The target is general stress protein CsbD from Chitinophagaceae: MTNENVKPATAPTPFKVKGDWSIQSDKLKAKFPTLTDDDLKFETGKEAELLGKVGKRLNKNLLETTAILEKEIY

The starting binder is an antibody Fv: VH: QVQLVQSGAEVKKPGSSVKVSCKASGGTFRNFIISWVRQAPGQGLEWMGGIVRLIDLINYAQKFQGRVTITADESTSTAYMELSSLRSEDTAVYYCARADVSDNSYAMHVWGKGTTVTVSS VL: QSVLTQPPSVSAAPGQKVTISCSGSSSNIGGNSVSWYQQLPGTAPKLLIYDNNKRPSGIPDRFSGSKSGTSATLGITGLQTGDEADYYCGTDLGFNGADSVFGGGTKLTVL

Computed backbone of the complex, before any changes:
């Protein structure tokens, strides 16, 4: 039974790294030159470590850091 | 005006499990970092683990890895902590506390009143 | 045993001042924000200081914090009998599963 013509989904979606991370990390370094390769080192499932390192480097809180990375991945 | 309301006191036998709830009112639950902190009688504060709602991240202190499970229910704005294989040393007050991912630091700005868990035979 | 070291107790008379130290390392205090919590007898902890030296709304300016290198200090001036409590330092390390977020606590006696 479907009610899909009523409301768009509003539940939060967890941040996940998607697509080709080597391309996305290169874009991030170009836009934010202070980021290092170590800051952007990523293993699948380790999004929190990535966000922590990038946020610390850029002096941004977790909400801001997540928004920055989401913008560049899309 | 964020408040955290915890479930009531529990008396448990060794070897059993306990599940404590922490219901948030006010604020934006998605932005919450909910930590669980316990305090045995006469002892200091001990961080057990926490959940970062924004990224669905759950972290546990190494001491509790394998015995603690932290979950959250977005629809009720409630976080849960379950501690298994209880021992008498687990007798403590269990607090939930909240930080917010939009803050400049992740200090625990809001605390629940605590849930007393007594483990005895 | 706590990675963040605090003196177990301090004392001073009403109206005096006291400092409480918190010693850590480059991996905790050195690289992270420090917070301080007050726990009055029989109550939940309450945040006094965040981000090294900032006060939440409602915390009087006689409470102060500082951080230098791998150490942090809580200062309390104009001591009142109601300040008699346990005080804990802490750091913002919870994302990585750190085992010691809090110092061992300092009991303040006002006499």
């Amino acid at each position: 039974m479907t009610n899909e013509n009523v409301k768009p989904a509003t539940a939060p979606t967890p941040f996940k790294v998607k697509g080709d991370w080597s391309i996305q990390s290169d874009k991030l370094k170009a836009k934010f030159p202070t980021l290092t390769d170590d800051d952007l080192k990523f293993e699948t499932g380790k999004e929190a470590e990535l966000l922590g390192k990038v946020g610390k480097r850029l002096n941004k809180n977790l909400l801001e850091t997540t928004a920055i990375l989401e913008k560049e991945i899309y | 005006q964020v408040q955290l309301v915890q479930s009531g006191a529990e008396v448990k036998k060794p070897g059993s499990s306990v599940k404590v709830s922490c219901k948030a009112s006010g604020g934006t639950f998605r932005n919450f970092i909910i930590s669980w902190v316990r305090q045995a009688p006469g002892q200091g504060l001990e961080w057990m683990g926490g959940i970062v709602r924004l990224i669905d991240l759950i972290n546990y202190a190494q001491k509790f890895q394998g015995r603690v499970t932290i979950t959250a229910d977005e629809s009720t704005s409630t976080a849960y902590m379950e501690l298994s294989s209880l021992r008498s040393e687990d007798t403590a007050v269990y607090y939930c506390a909240r930080a917010d991912v939009s803050d400049n630091s992740y200090a625990m700005h809001v605390w629940g009143k605590g849930t007393t868990v007594t483990v005895s035979s | 045993q706590s990675v963040l070291t605090q003196p177990p107790s301090v004392s001073a008379a009403p109206g005096q001042k006291v400092t409480i130290s918190c010693s850590g390392s480059s991996s905790n205090i050195g690289g992270n924000s420090v917070s301080w919590y007050q726990q009055l007898p029989g109550t939940a902890p309450k945040l006094l200081i965040y981000d090294n030296n900032k006060r939440p709304s409602g915390i009087p300016d006689r409470f102060s914090g500082s951080k230098s290198g791998t150490s942090a200090t809580l200062g309390i001036t104009g001591l009142q009998t109601g300040d008699e409590a346990d005080y804990y330092c802490g750091t913002d390390l919870g994302f990585n599963g750190a085992d010691s977020v809090f110092g061992g606590g300092t009991k303040l006696t006002v006499l």

The site centres on target L62 and L63, contacted by CDR-H2 and CDR-H3, and extends to A48, L51 and K56 on a helix and P12, P14 and N61 in loops. Binder residues are marked VH or VL, and unmarked residues are the target's. Numbering is sequential along each chain. All structures and binding outcomes here are computed, and none has been measured. Each trial mutates the template, the best design so far.

Does VH N31I + VH I55W + VH V101I + VH S102L enhance binding to the target?

No, predicted binding falls sharply. The variant cannot be placed reliably, so its contacts are unknown. Larger side chains may crowd the places where VH I55 meets A48 and L51, or where VH V101 and VH S102 meet L63, but no single mutation can be blamed.

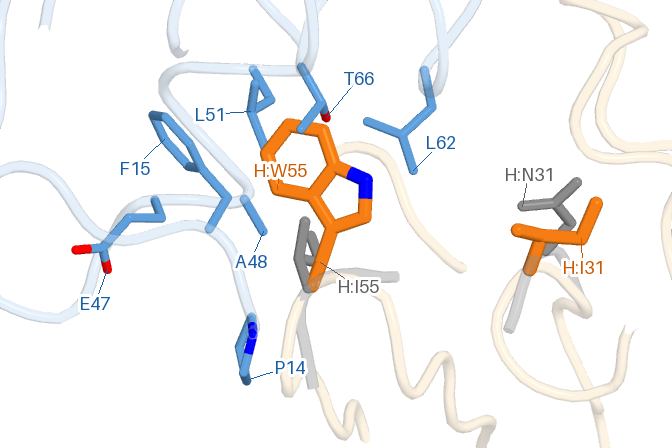
VH I55W and VH N31I laid onto the template's pose, with target A48, L51 and L62; old side chains are gray, new ones orange and target residues blue. Dashes in these pictures mark polar contacts in a single prediction; the text goes by what most predictions agree on, which may be fewer bonds.

Does VH V101S + VL F95G make the binder less effective?

No, it is predicted to be more effective, and becomes the template. VH S101 keeps the backbone hydrogen bonds to L62 and L63 but stops packing against L63. VL G95 gives up the ring that rested on L62. The binder shifts, and VL N32 replaces VL G31 as the hydrogen-bond partner of K56. Together, the smaller residues may let it settle better.

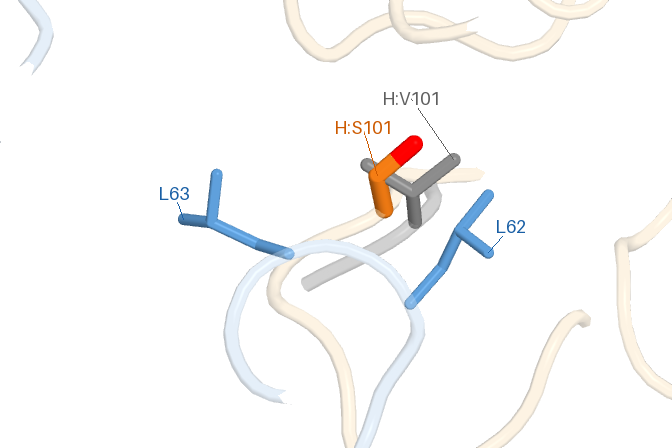
VH V101S beside target L62 and L63.

What does VH L54V do to the strength of the complex?

It weakens the modelled complex. Valine still touches L62 and L63, and VH N104 even gains contacts with N59 and N61. Leucine's longer reach presumably fits this hydrophobic patch better.

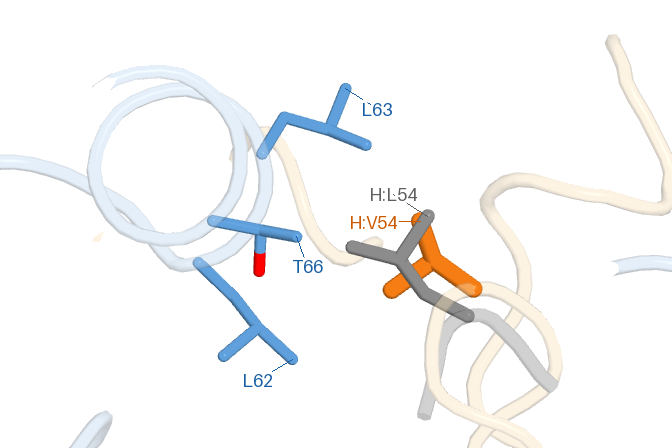
VH L54V with target L62, L63 and T66.

How does binding fare with VH Y106N?

Predicted binding is impaired. Tyrosine both lies against L62 and hydrogen-bonds to its backbone. Asparagine, probably too short for either job, makes no lasting contact, and the binder moves.

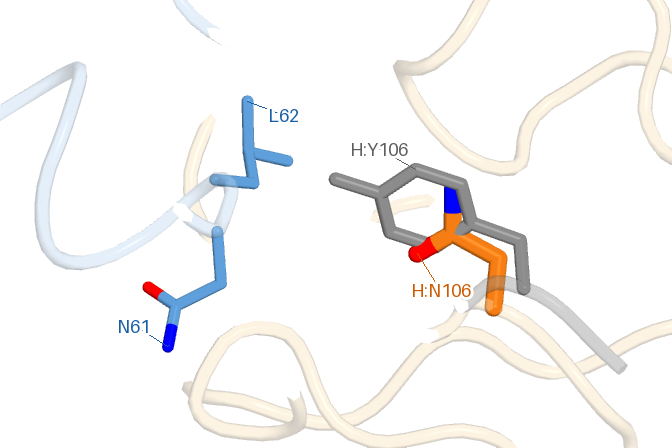
VH Y106N with target N61 and L62.

Does VH N104K gain or lose affinity compared with the template?

It gains predicted affinity and is carried forward. Where asparagine has no stable contact, lysine hydrogen-bonds to N59 and lies along N59 and N61. The pose adjusts, and VH S102 leaves L63. A long, flexible side chain with a polar tip seems to suit this polar loop.

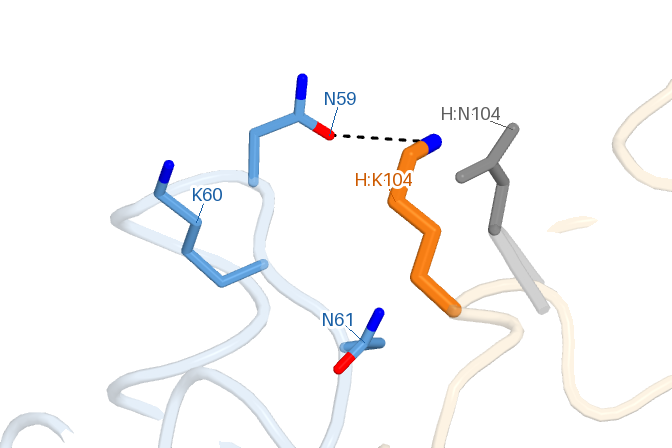
VH N104K with target N59, K60 and N61.

Does VH D103V + VH K104N enhance binding?

No, it reduces computed binding. VH position 103 only grazes N61 either way, and the restored asparagine still hydrogen-bonds to N59. Although VH S102 regains L63, the bonds from VH Y106 to L62 and VL L93 to K56 disappear, as does VL N96's contact with L62. These indirect losses may explain the decline.

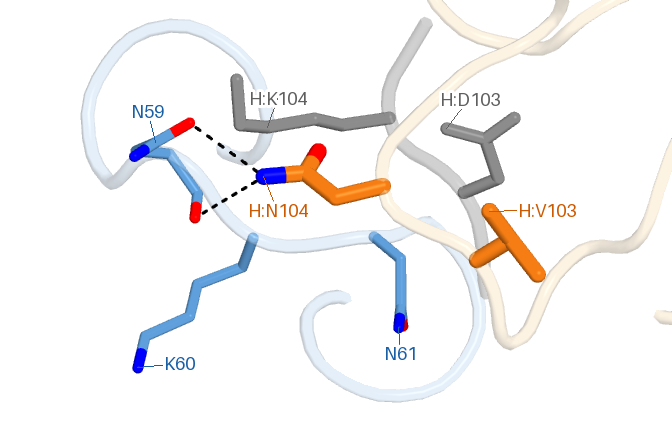
VH K104N and VH D103V with target N59, K60 and N61, the old binder laid onto the new pose.

Does VH I55R render the binder less effective?

Yes, it is expected to bind less well. Isoleucine sits against hydrophobic A48, L51 and L62. Arginine instead reaches P14, F15 and T66, hydrogen-bonds to the T13 backbone and forms a salt bridge with E70. The binder shifts, and VH L54 loses L62. The new polar bonds apparently cannot repay the lost packing.

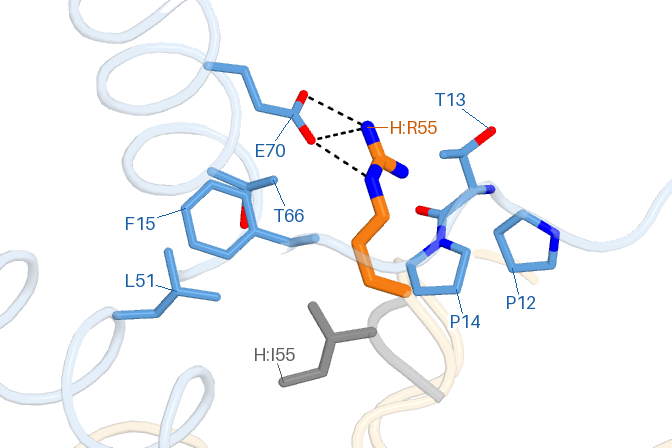
VH I55R among target T13, P14, F15, T66 and E70.

How does VH L54W affect the strength of the complex?

It weakens the predicted complex greatly. Tryptophan keeps L62 and L63 and adds T66, so the contacts alone do not explain the drop. Since valine also does worse, this position seems to need leucine's size and shape.

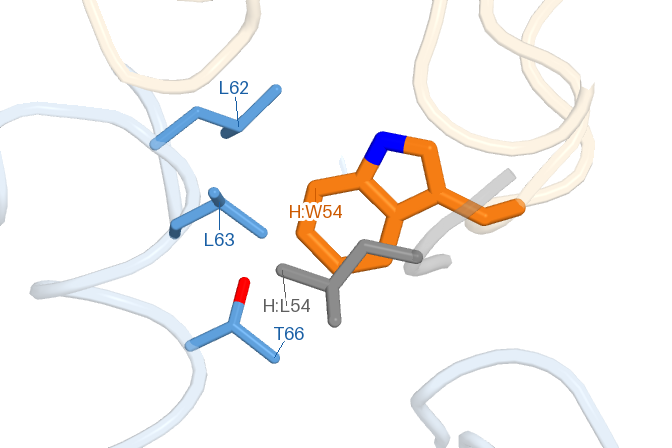
VH L54W with target L62, L63 and T66.

What is the binding outcome of VL N96Y?

Modelled binding is impaired. Tyrosine retains asparagine's bond to the A48 backbone and contact with L62, adding a bond to the G52 backbone and packing against A48 and G52. The binder repositions and CDR-H1 gains contacts, but packing is lost between VH I55 and L51, VH L57 and A48, and VH K104 and N59. Those losses may outweigh the gains.

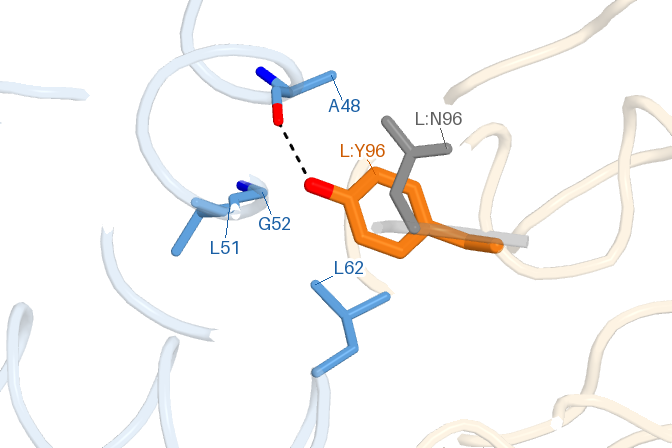
VL N96Y with target A48, L51, G52 and L62.

Is affinity gained or lost with VH S101V + VH K104H?

Predicted affinity is lost. Valine keeps the backbone bonds and restores packing against L63, while histidine touches N61 but lacks lysine's hold on N59. That loss is a plausible cause, though the mutations are not tested separately.

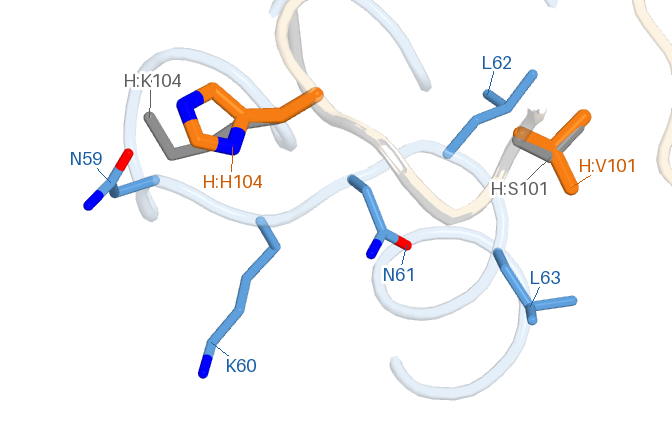
VH S101V and VH K104H along target N59 to L63.

Does VH K104Y enhance binding?

No, it reduces predicted binding. Tyrosine keeps N61, adds K60 and hydrogen-bonds to E64, but abandons N59, while VL N96 loses L62. As with histidine, a ring may be a poor substitute for lysine's flexible reach.

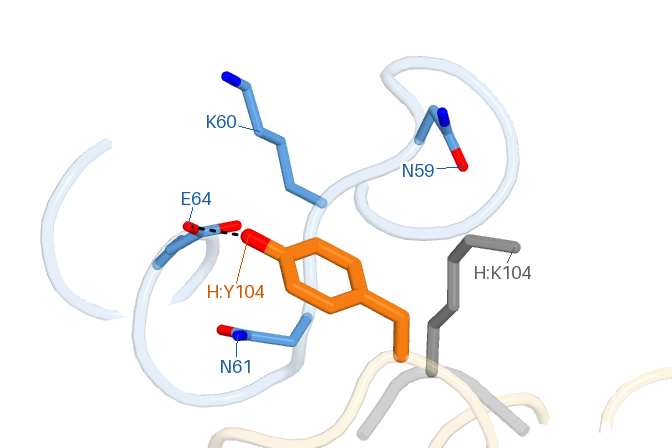
VH K104Y with target N59, K60, N61 and E64, the old binder laid onto the new pose.

Does VH L57N leave the binder less effective?

No, it is computed to be more effective, and becomes the template. Both residues touch A48. Elsewhere, VH I55 and VL N96 lose L62, and VL L93 loses its bond to K56, so the contacts do not account for the gain. A polar residue may simply be more comfortable here.

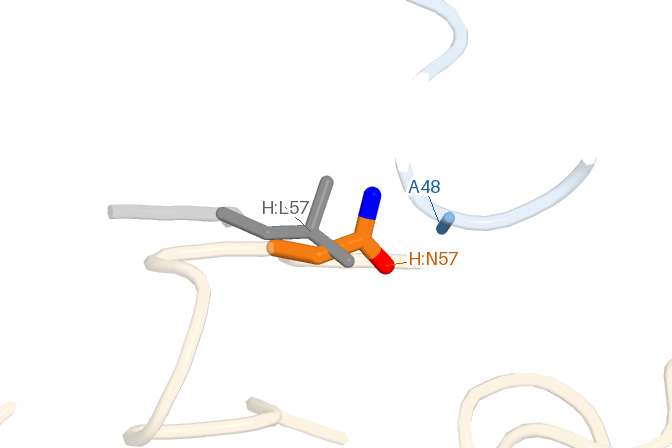
VH L57N beside target A48.

What does VH N31D + VH S101L + VH S102L + VH K104N do to the complex?

It greatly lowers the predicted strength, leaving no trustworthy pose. In the template, the backbones of VH S101 and VH S102 bond to the stretch from N61 to L63, and leucines might obstruct that close approach. VH S102L also appears in the earlier variant that cannot be placed, which is suggestive but does not isolate it.

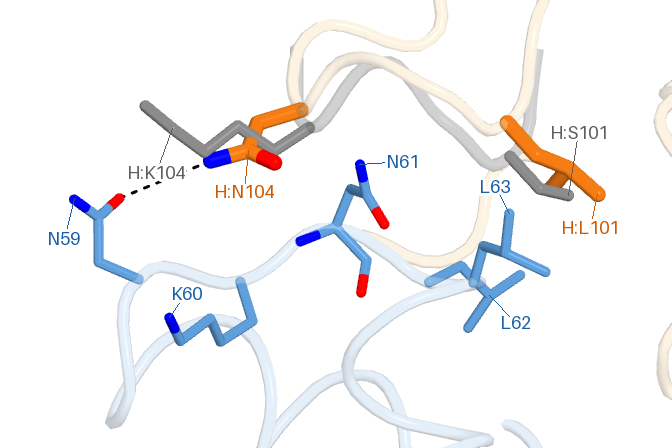
VH S101L and VH K104N with target N59 to L63.

How does binding respond to VL G94D?

Predicted binding is impaired. Glycine brushes G52, K53 and K56, whereas aspartate brushes only G52 and forms no salt bridge with either lysine. These faint contacts explain little; perhaps the loop needs glycine's flexibility.

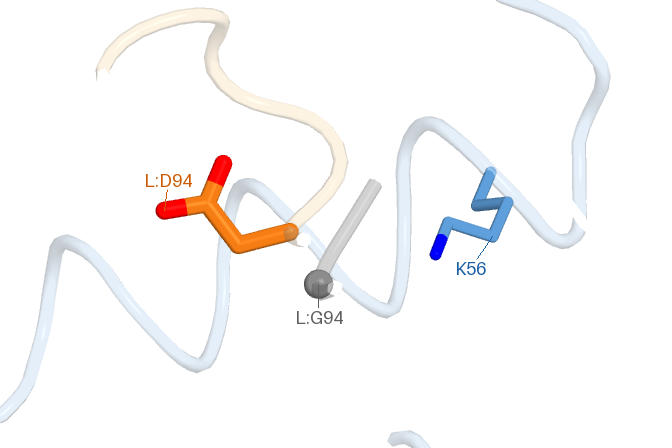
VL G94D with target K56.

Does VH N31W + VH I55L + VH N57R + VL S100Q gain or lose affinity?

It gains predicted affinity and becomes the template. VH W31 rests against L63, which asparagine only grazes. VH L55 keeps A48 and L51 and adds L62. VH R57 keeps A48 and forms a salt bridge with E49. VL position 100 makes no steady contact before or after. Fuller hydrophobic coverage and charge pairing may both help, but no mutation can be credited alone.

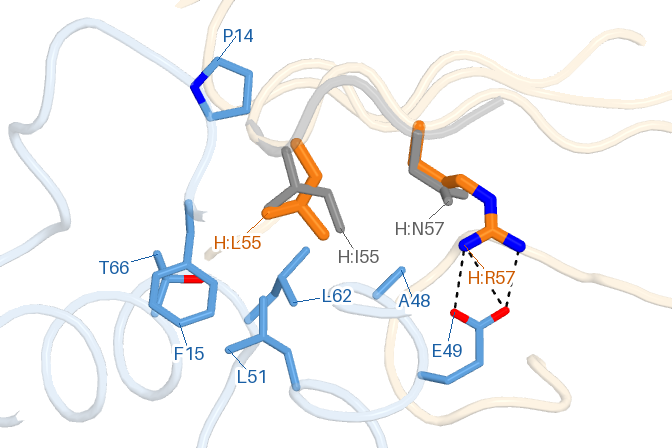
VH I55L and VH N57R with target A48, E49, L51 and L62.

The best design overall, predicted with a confident interface to bind far better than the start, carries VH N31W + VH I55L + VH L57R + VH V101S + VH N104K + VL F95G + VL S100Q: VH: QVQLVQSGAEVKKPGSSVKVSCKASGGTFRWFIISWVRQAPGQGLEWMGGIVRLLDRINYAQKFQGRVTITADESTSTAYMELSSLRSEDTAVYYCARADSSDKSYAMHVWGKGTTVTVSS VL: QSVLTQPPSVSAAPGQKVTISCSGSSSNIGGNSVSWYQQLPGTAPKLLIYDNNKRPSGIPDRFSGSKSGTSATLGITGLQTGDEADYYCGTDLGGNGADQVFGGGTKLTVL

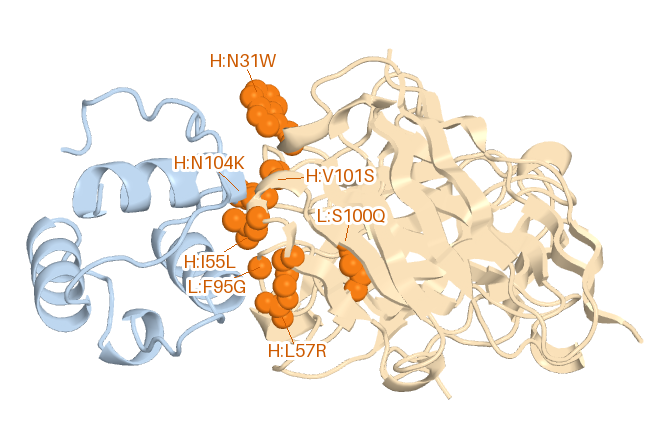
The final complex, with the target pale blue, the binder pale orange and side chains that differ from the start as orange spheres.

What does this target want from a binder?

The predictions favor hydrophobic cover for L62, L63, A48 and L51: leucine at VH 54, an aliphatic residue at VH 55, tyrosine at VH 106 and possibly tryptophan at VH 31. They favor small residues at VH 101 and VH 102, whose backbones bond to N61 through L63, with serine at VH 101 accompanied by glycine at VL 95. Around this core, they prefer lysine at VH 104 beside N59 and N61, a polar residue at VH 57, where arginine can pair with E49, and glycine at VL 94. VL N32 and VL N96 supply hydrogen bonds to K56 and A48.

They disfavor resizing VH L54, shortening VH Y106, arginine at VH 55, rings at VH 104 or VL 96, and probably bulk at VH 101 and VH 102. Extra contacts alone do not ensure better predicted binding, particularly when they displace existing hydrophobic packing.